Nanobody substitutions at the surface of the toxin RelE

The starting design was a 125-residue nanobody set against RelE, a bacterial addiction module toxin.

Starting nanobody: AVQLQASGGGFVQPGGSLRLSCAASGFTNSIKLVGWFRQAPGKEREFVSAIRWRGGSTYYADSVKGRFTISRDNSKNTVYLQMNSLRAEDTATYYCAASVVLVGGKWYTELAYYWGQGTQVTVSS

RelE target: MAEPYSIEFSPEAEIHLRTLTARQQQIVLNAIVEQLTYQPTVETKNRKKMRSNPLASWELRVSKLRVYYDIEEAAEQSLLLVAIRAVGVKERNQVFIGGAEIEL

A model of the two together, with the target as the first chain:
Amino acid sequence: MAEPYSIEFSPEAEIHLRTLTARQQQIVLNAIVEQLTYQPTVETKNRKKMRSNPLASWELRVSKLRVYYDIEEAAEQSLLLVAIRAVGVKERNQVFIGGAEIEL
Amino acid sequence: AVQLQASGGGFVQPGGSLRLSCAASGFTNSIKLVGWFRQAPGKEREFVSAIRWRGGSTYYADSVKGRFTISRDNSKNTVYLQMNSLRAEDTATYYCAASVVLVGGKWYTELAYYWGQGTQVTVSS
């Protein structure tokens, strides 16, 4: 039986989450739980491996919302975890994180 | 399978005390938090208290701080919520929940991955 991954938000990602509307928070949090607790490194139409960049190795797409994450090993317990690096909103082909446009 | 069994609800007068218990079984190493939510009729389910499964840090909603104490008995895999100085507004169904997600000092309802059945707490004279 497969064990679910632990998931942790970075302090920056917590701030990004709080900039979203209450409805967007509900949508993105449900998706994170549903799609990242098992097989977060299996590519789907919504989970994509990213090219090298300073933000994250993986992107989860949730409607116009974007979740950027890495897989880390928790050193103390040798557990794999999903580290949420950023949460953004895609508008007109641009991604905004915390209200700031970013280039990936 | 992860199971959470809540108990200890009941009727109590204002100013009284109750202790809720949440017996946990089947936990994996991915569990980060265990805690309590409550829902009064006509209201949204709200966070009450949580304890980190490892390390034992505790968190409380402002409305219960100083009156409720969350603790864990490691030998029994059981989490307790000691509720003192109970008020009418504490009347609600209390739910034990566990999360695999850690977000600072706030526990959003959506992050509760496992839920137990509720136990009713009624505070009335």

Numbering runs sequentially along each chain, not by an antibody scheme. Structures and effects on binding alike were computational judgments about a predicted interface, not measurements.

CDR3 supplied most of the interface. Its V100 and L102 formed backbone hydrogen bonds with the target strand at I7 and F9, while its V101 and V103 lay against target F9. Binder Y108, E110, L111 and Y113 covered a largely helical target surface including L17, L29 and V33. In CDR1, S30 hydrogen-bonded to target P4 and S6, and K32 made a salt bridge with target E8.

1. S30D/L102I lowered computed binding relative to the start. No reliable pose emerged, so the new charge beside target P4 and S6 could not be separated from the new branching at the strand-pairing position 102.

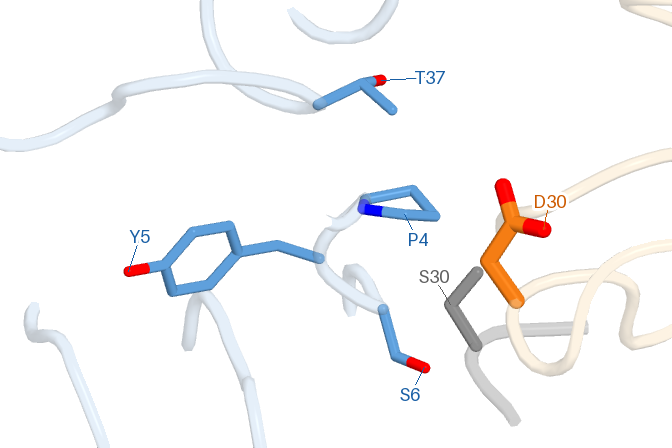
S30D near target P4, Y5, S6 and T37, with the old side chain gray, the new one orange and target residues blue. Only one of the repeated predictions is pictured each time, with dashes for its possible hydrogen bonds; a bond that most other predictions lack is treated as absent in the text.

2. With R54S/E110R, computed binding went down. Binder R54 had touched target Q77, and E110 had rested on target Q26, L29 and N30. The charge reversal may have suited that surface poorly, but the mutant's placement was too uncertain to tell.

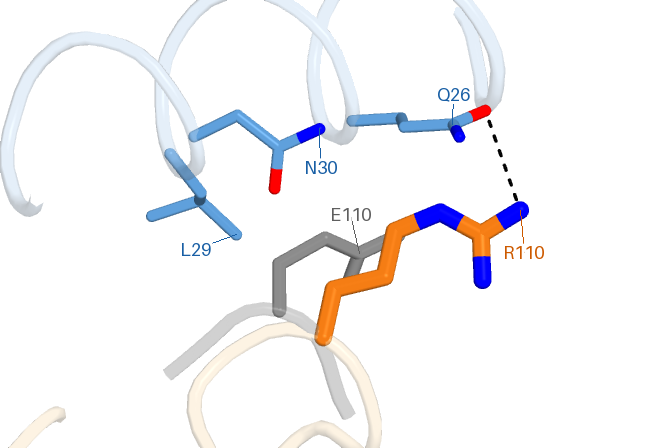
E110R beside target Q26, L29 and N30.

3. R54K/L102F left computed binding about level, and the start remained the running best. Binder F102 kept both backbone bonds to target I7 and F9, which require no particular side chain. Binder K54 lost target Q77 and CDR1 shed contacts, perhaps offset by new bonds to target E8 and R18.

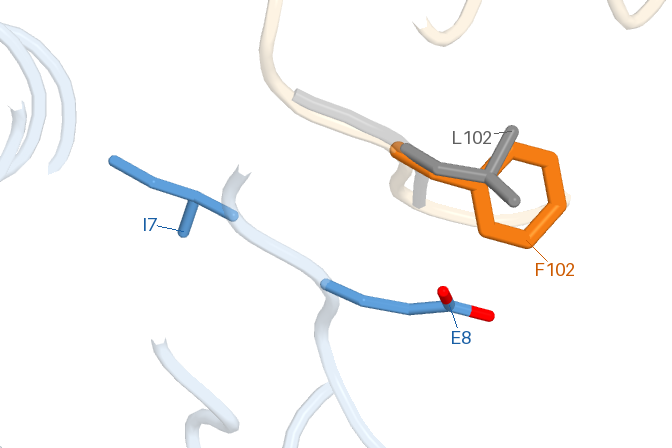
L102F beside target I7 and E8.

4. S30T raised computed binding and became the running best. Serine had hydrogen-bonded to target P4 and S6, whereas threonine, one methyl group larger, only grazed target P4, S6 and L79. The contacts did not explain the gain.

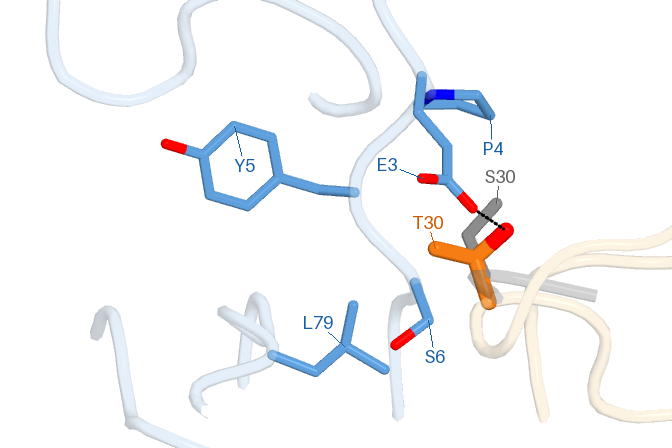
S30T with target E3, P4, Y5, S6 and L79.

5. Computed binding was essentially unchanged by K106N, which was not kept. The binder exchanged a glancing contact with target R18 for a hydrogen bond to target E14. That bond may simply have replaced one with water.

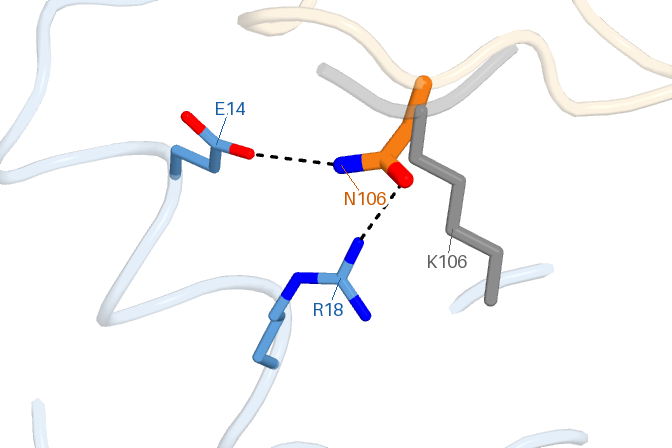
K106N near target E14 and R18.

6. K32T/G104F sent computed binding down sharply, leaving no dependable pose. Threonine could not reproduce the salt bridge from binder K32 to target E8, and phenylalanine added a ring where glycine had skimmed target E14. Either could have been responsible.

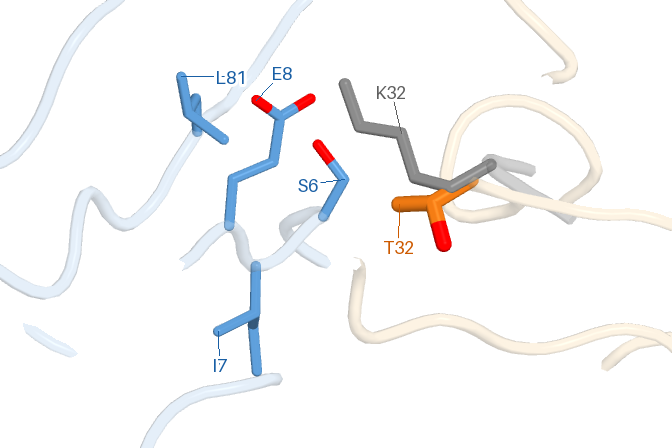
K32T with target S6, I7, E8 and L81.

7. For L102I/Y108R, computed binding fell steeply. Binder Y108 had covered target L17 and L29, a nonpolar patch probably ill suited to arginine. The pose was unresolved, however, and the substitution at the strand-pairing position could also have contributed.

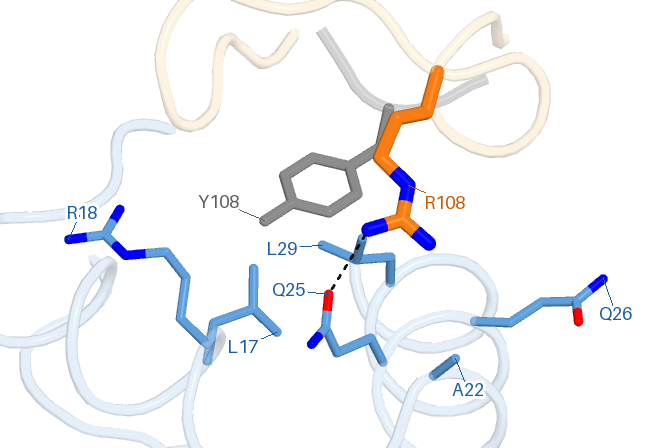
Y108R among target L17, R18, Q25 and L29.

8. V103M/E110N brought computed binding down. Binder M103 added target L17 to the existing F9 and E14 contacts, and binder N110 hydrogen-bonded to target Q26 and N30, where glutamate had packed. The lost negative charge, or the lost packing of binder K32 on target E8, may have outweighed these additions.

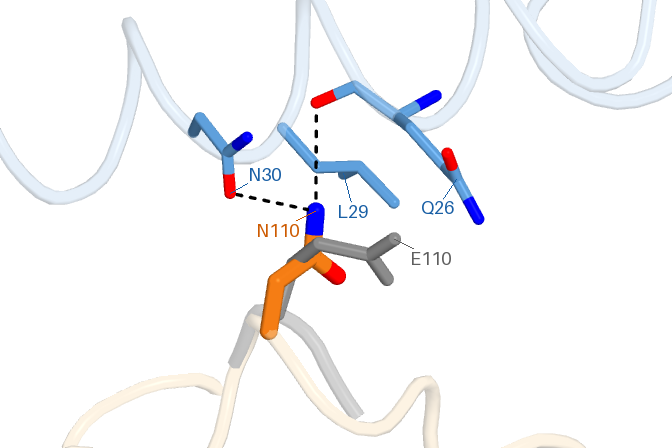
E110N beside target Q26, L29 and N30.

9. Computed binding dropped far with G105Y/E110N, and the mutant could not be placed reliably. Binder G105 had only brushed target E14. Since E110N had accompanied a smaller loss in mutant 8, tyrosine may have done further harm by crowding or stiffening the loop.

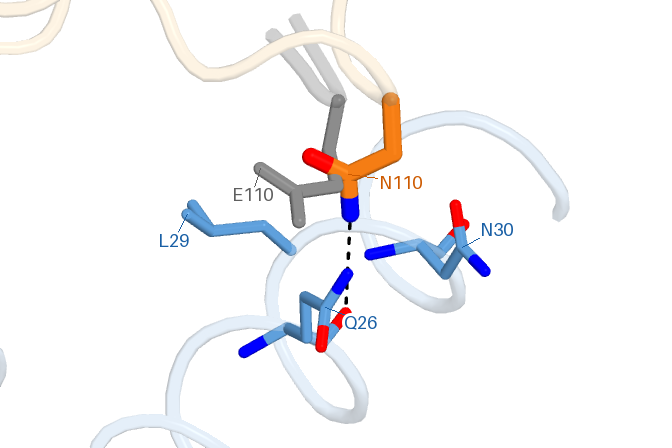
E110N with target Q26, L29 and N30.

10. Y108T reduced computed binding. Tyrosine had lain on target L17 and L29, but the shorter threonine found no lasting contact. The nanobody shifted and its V100 lost the backbone bond to target I7, suggesting that the ring had helped hold CDR3 in position.

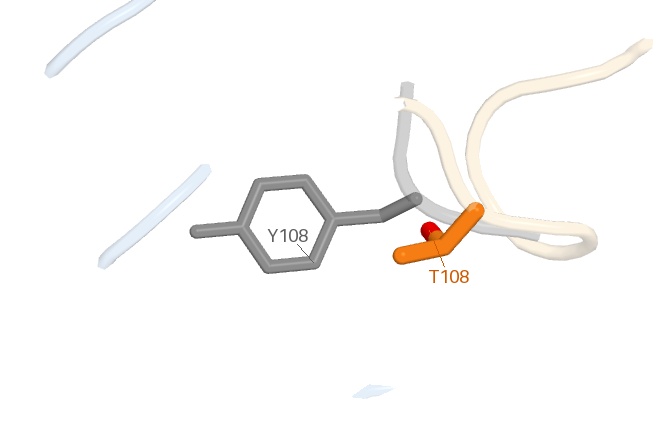
Y108T with the old binder laid onto the new pose and no target residue near enough to draw.

11. With V103L/L111V, computed binding went up, and both substitutions joined T30 in the running best. Binder L103 kept target F9 and E14 and also reached L17 and L29. Binder V111 touched target V33 as well as L29, and binder Y108 gained a hydrogen bond to target Q25. Together, the pair probably covered the nonpolar surface more fully.

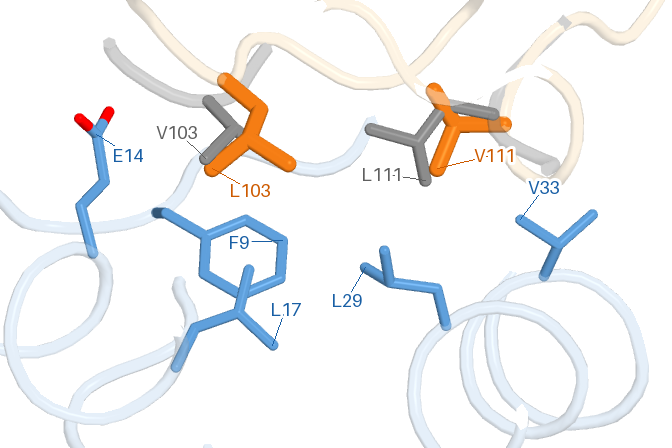
V103L/L111V among target F9, E14, L17, L29 and V33.

12. V111I/Y113R took computed binding down. Binder I111 retained target L29 and V33, whereas R113 gave up tyrosine's packing on target P4 and V33 and hydrogen-bonded to target Y38. The missing ring was a plausible cause, though it was not isolated.

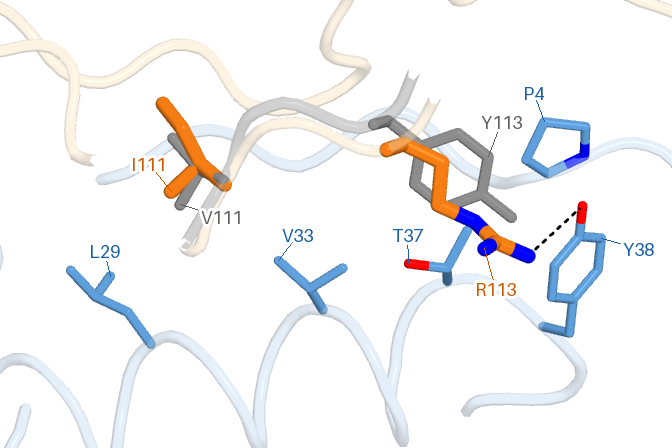
V111I/Y113R with target P4, L29, V33, T37 and Y38.

13. A large fall in computed binding followed Y108R/Y114D. Binder Y108 had engaged target L17, Q25 and L29, while Y114 had scarcely met target P4. No trustworthy pose resulted, as in mutant 7, again suggesting that arginine was a poor partner for the target leucines, although the aspartate could have shared the blame.

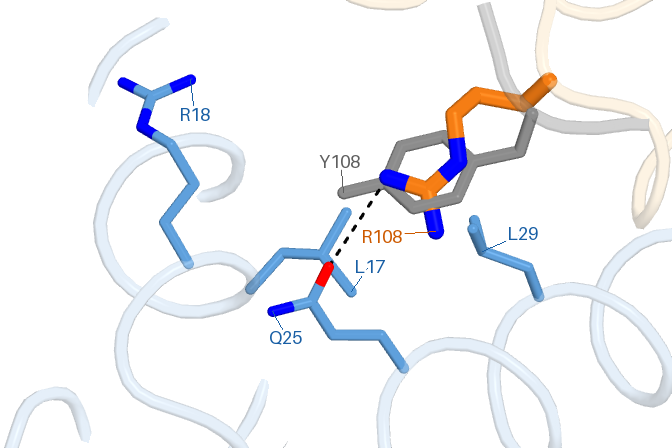
Y108R near target L17, R18, Q25 and L29.

14. E110H lowered computed binding. Glutamate had rested against target Q26 and N30, but histidine merely grazed target Q25 and L29. The pose moved and binder Y108 left target L17, so glutamate may have helped seat this part of the loop.

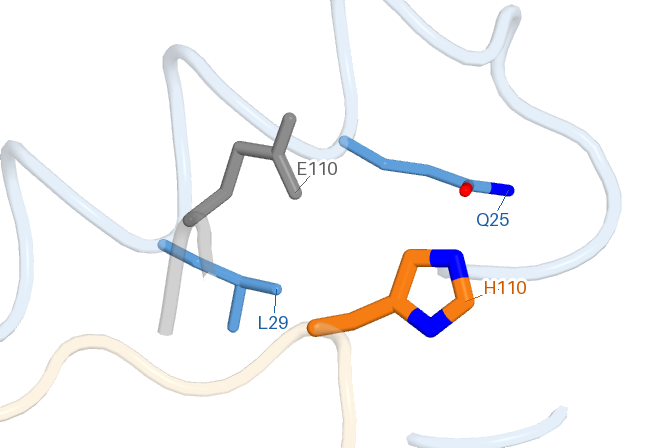
E110H near target Q25 and L29, with the old binder laid onto the new pose.

15. Under N29Y/E110F, computed binding went far down. Binder N29 had hydrogen-bonded to target Q77, and E110 had met target Q26 and N30. Large rings may have fitted these polar sites badly, but there was no reliable pose to confirm it.

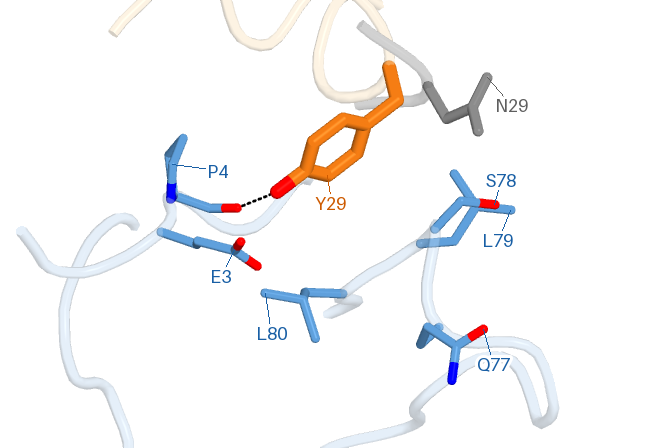
N29Y among target E3, P4, Q77 and L79.

16. T30S/Y113R decreased computed binding. Binder S30 packed more closely on target P4, Y5 and S6, while R113 kept target V33 but lost P4. Serine had already trailed threonine, and Y113R had accompanied the loss in mutant 12, so both may have contributed.

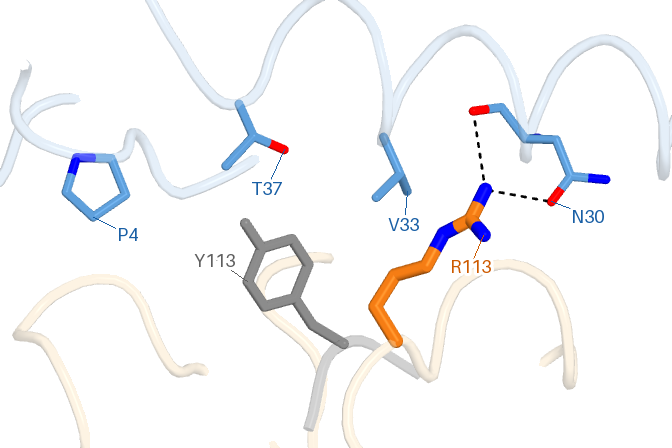
Y113R with target P4, N30, V33 and T37.

17. V100N/K106N sent computed binding up sharply, giving a new running best. Binder N100 preserved the backbone bond to target I7 and added hydrogen bonds to target T37 and the Y5 backbone. Binder N106 made no steady contact, while in CDR1, F27 settled on target E3 and P4 and K32 lost packing. Because K106N alone had been neutral on an earlier background, the likely source was V100N, whose amide could satisfy polar groups that valine's side chain could not.

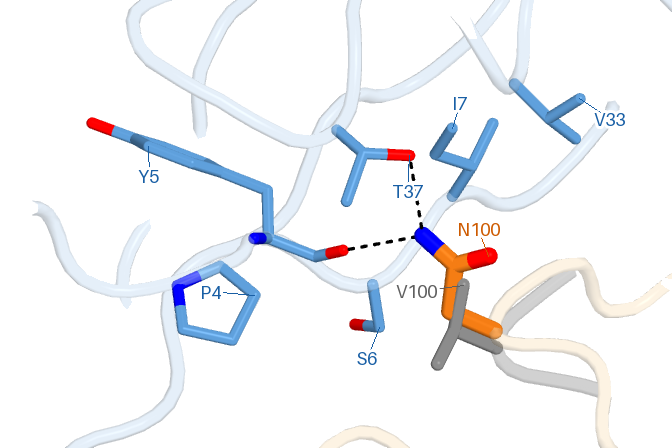
V100N among target Y5, S6, I7 and T37.

18. Computed binding fell heavily with G104Y/G105T. Binder Y104 kept the backbone bond to target E14, and T105 added bonds to target E14 and R18. However, binder L103 lost target L17, and binder F27 lost target E3 and P4. Replacing both flexible glycines may have strained the loop at the expense of packing.

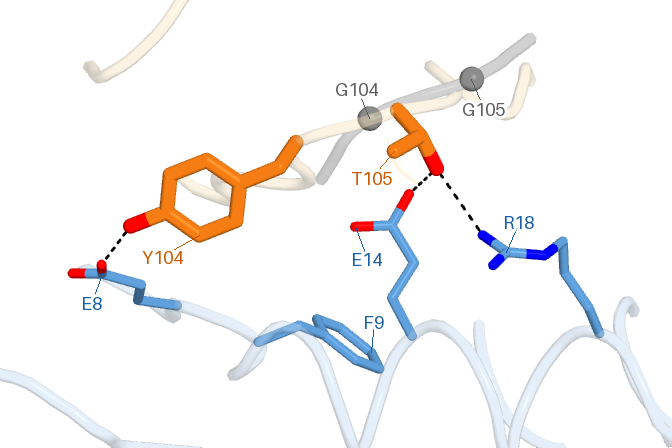
G104Y/G105T with target E8, F9, E14 and R18.

19. T30M/G104R increased computed binding and was kept. Binder M30 lay on target P4, as threonine had. Binder R104 retained the backbone bond to target E14 and added a salt bridge with target E8. Binder G105 and W107 also gained bonds to target E14, although some contacts with target Q25 and L29 disappeared. A positive charge near two glutamates offered a reasonable explanation, but neither substitution was tested alone.

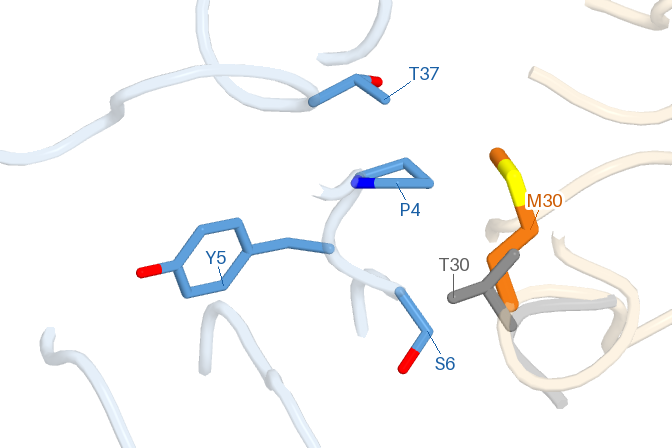
T30M near target P4, Y5, S6 and T37.

The best design overall was mutant 19, which differed from the start by S30M/V100N/V103L/G104R/K106N/L111V. Its computed binding was far higher, and its interface was predicted with confidence.

Final nanobody: AVQLQASGGGFVQPGGSLRLSCAASGFTNMIKLVGWFRQAPGKEREFVSAIRWRGGSTYYADSVKGRFTISRDNSKNTVYLQMNSLRAEDTATYYCAASNVLLRGNWYTEVAYYWGQGTQVTVSS

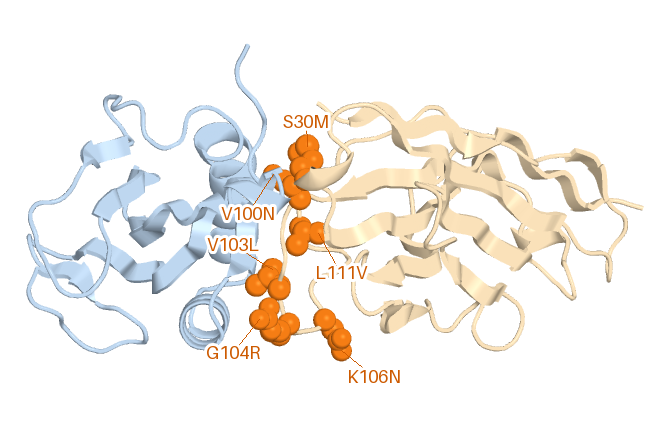
The whole final complex, with the target pale blue, the binder pale orange and side chains differing from the start as orange spheres.

The predictions favored a CDR3 paired with the target strand at I7 and F9 through the backbone of binder positions 100 and 102, with leucine or phenylalanine tolerated at 102. Around that pairing, they favored an amide at binder 100 for target Y5 and T37, and aliphatic side chains at binder 101 and 103 for target I7, F9 and L17. Arginine at binder 104, facing target E8, valine at binder 111 and methionine at binder 30 each belonged to a favorable pair. In the final pose, binder F27 and M30 covered target P4, binder W107 lay across target E14, L17, R18 and Q25, and binder A112 met target V33.

The predictions also favored keeping binder Y108 and E110, although their direct contacts belonged to earlier poses. Mutants fared worse when they carried isoleucine at binder 102, an aromatic ring at 104, a replacement for G105 or arginine at 113, though each of these came with a second substitution. Extra hydrogen bonds did not reliably raise computed binding, so they were best weighed against the packing lost elsewhere.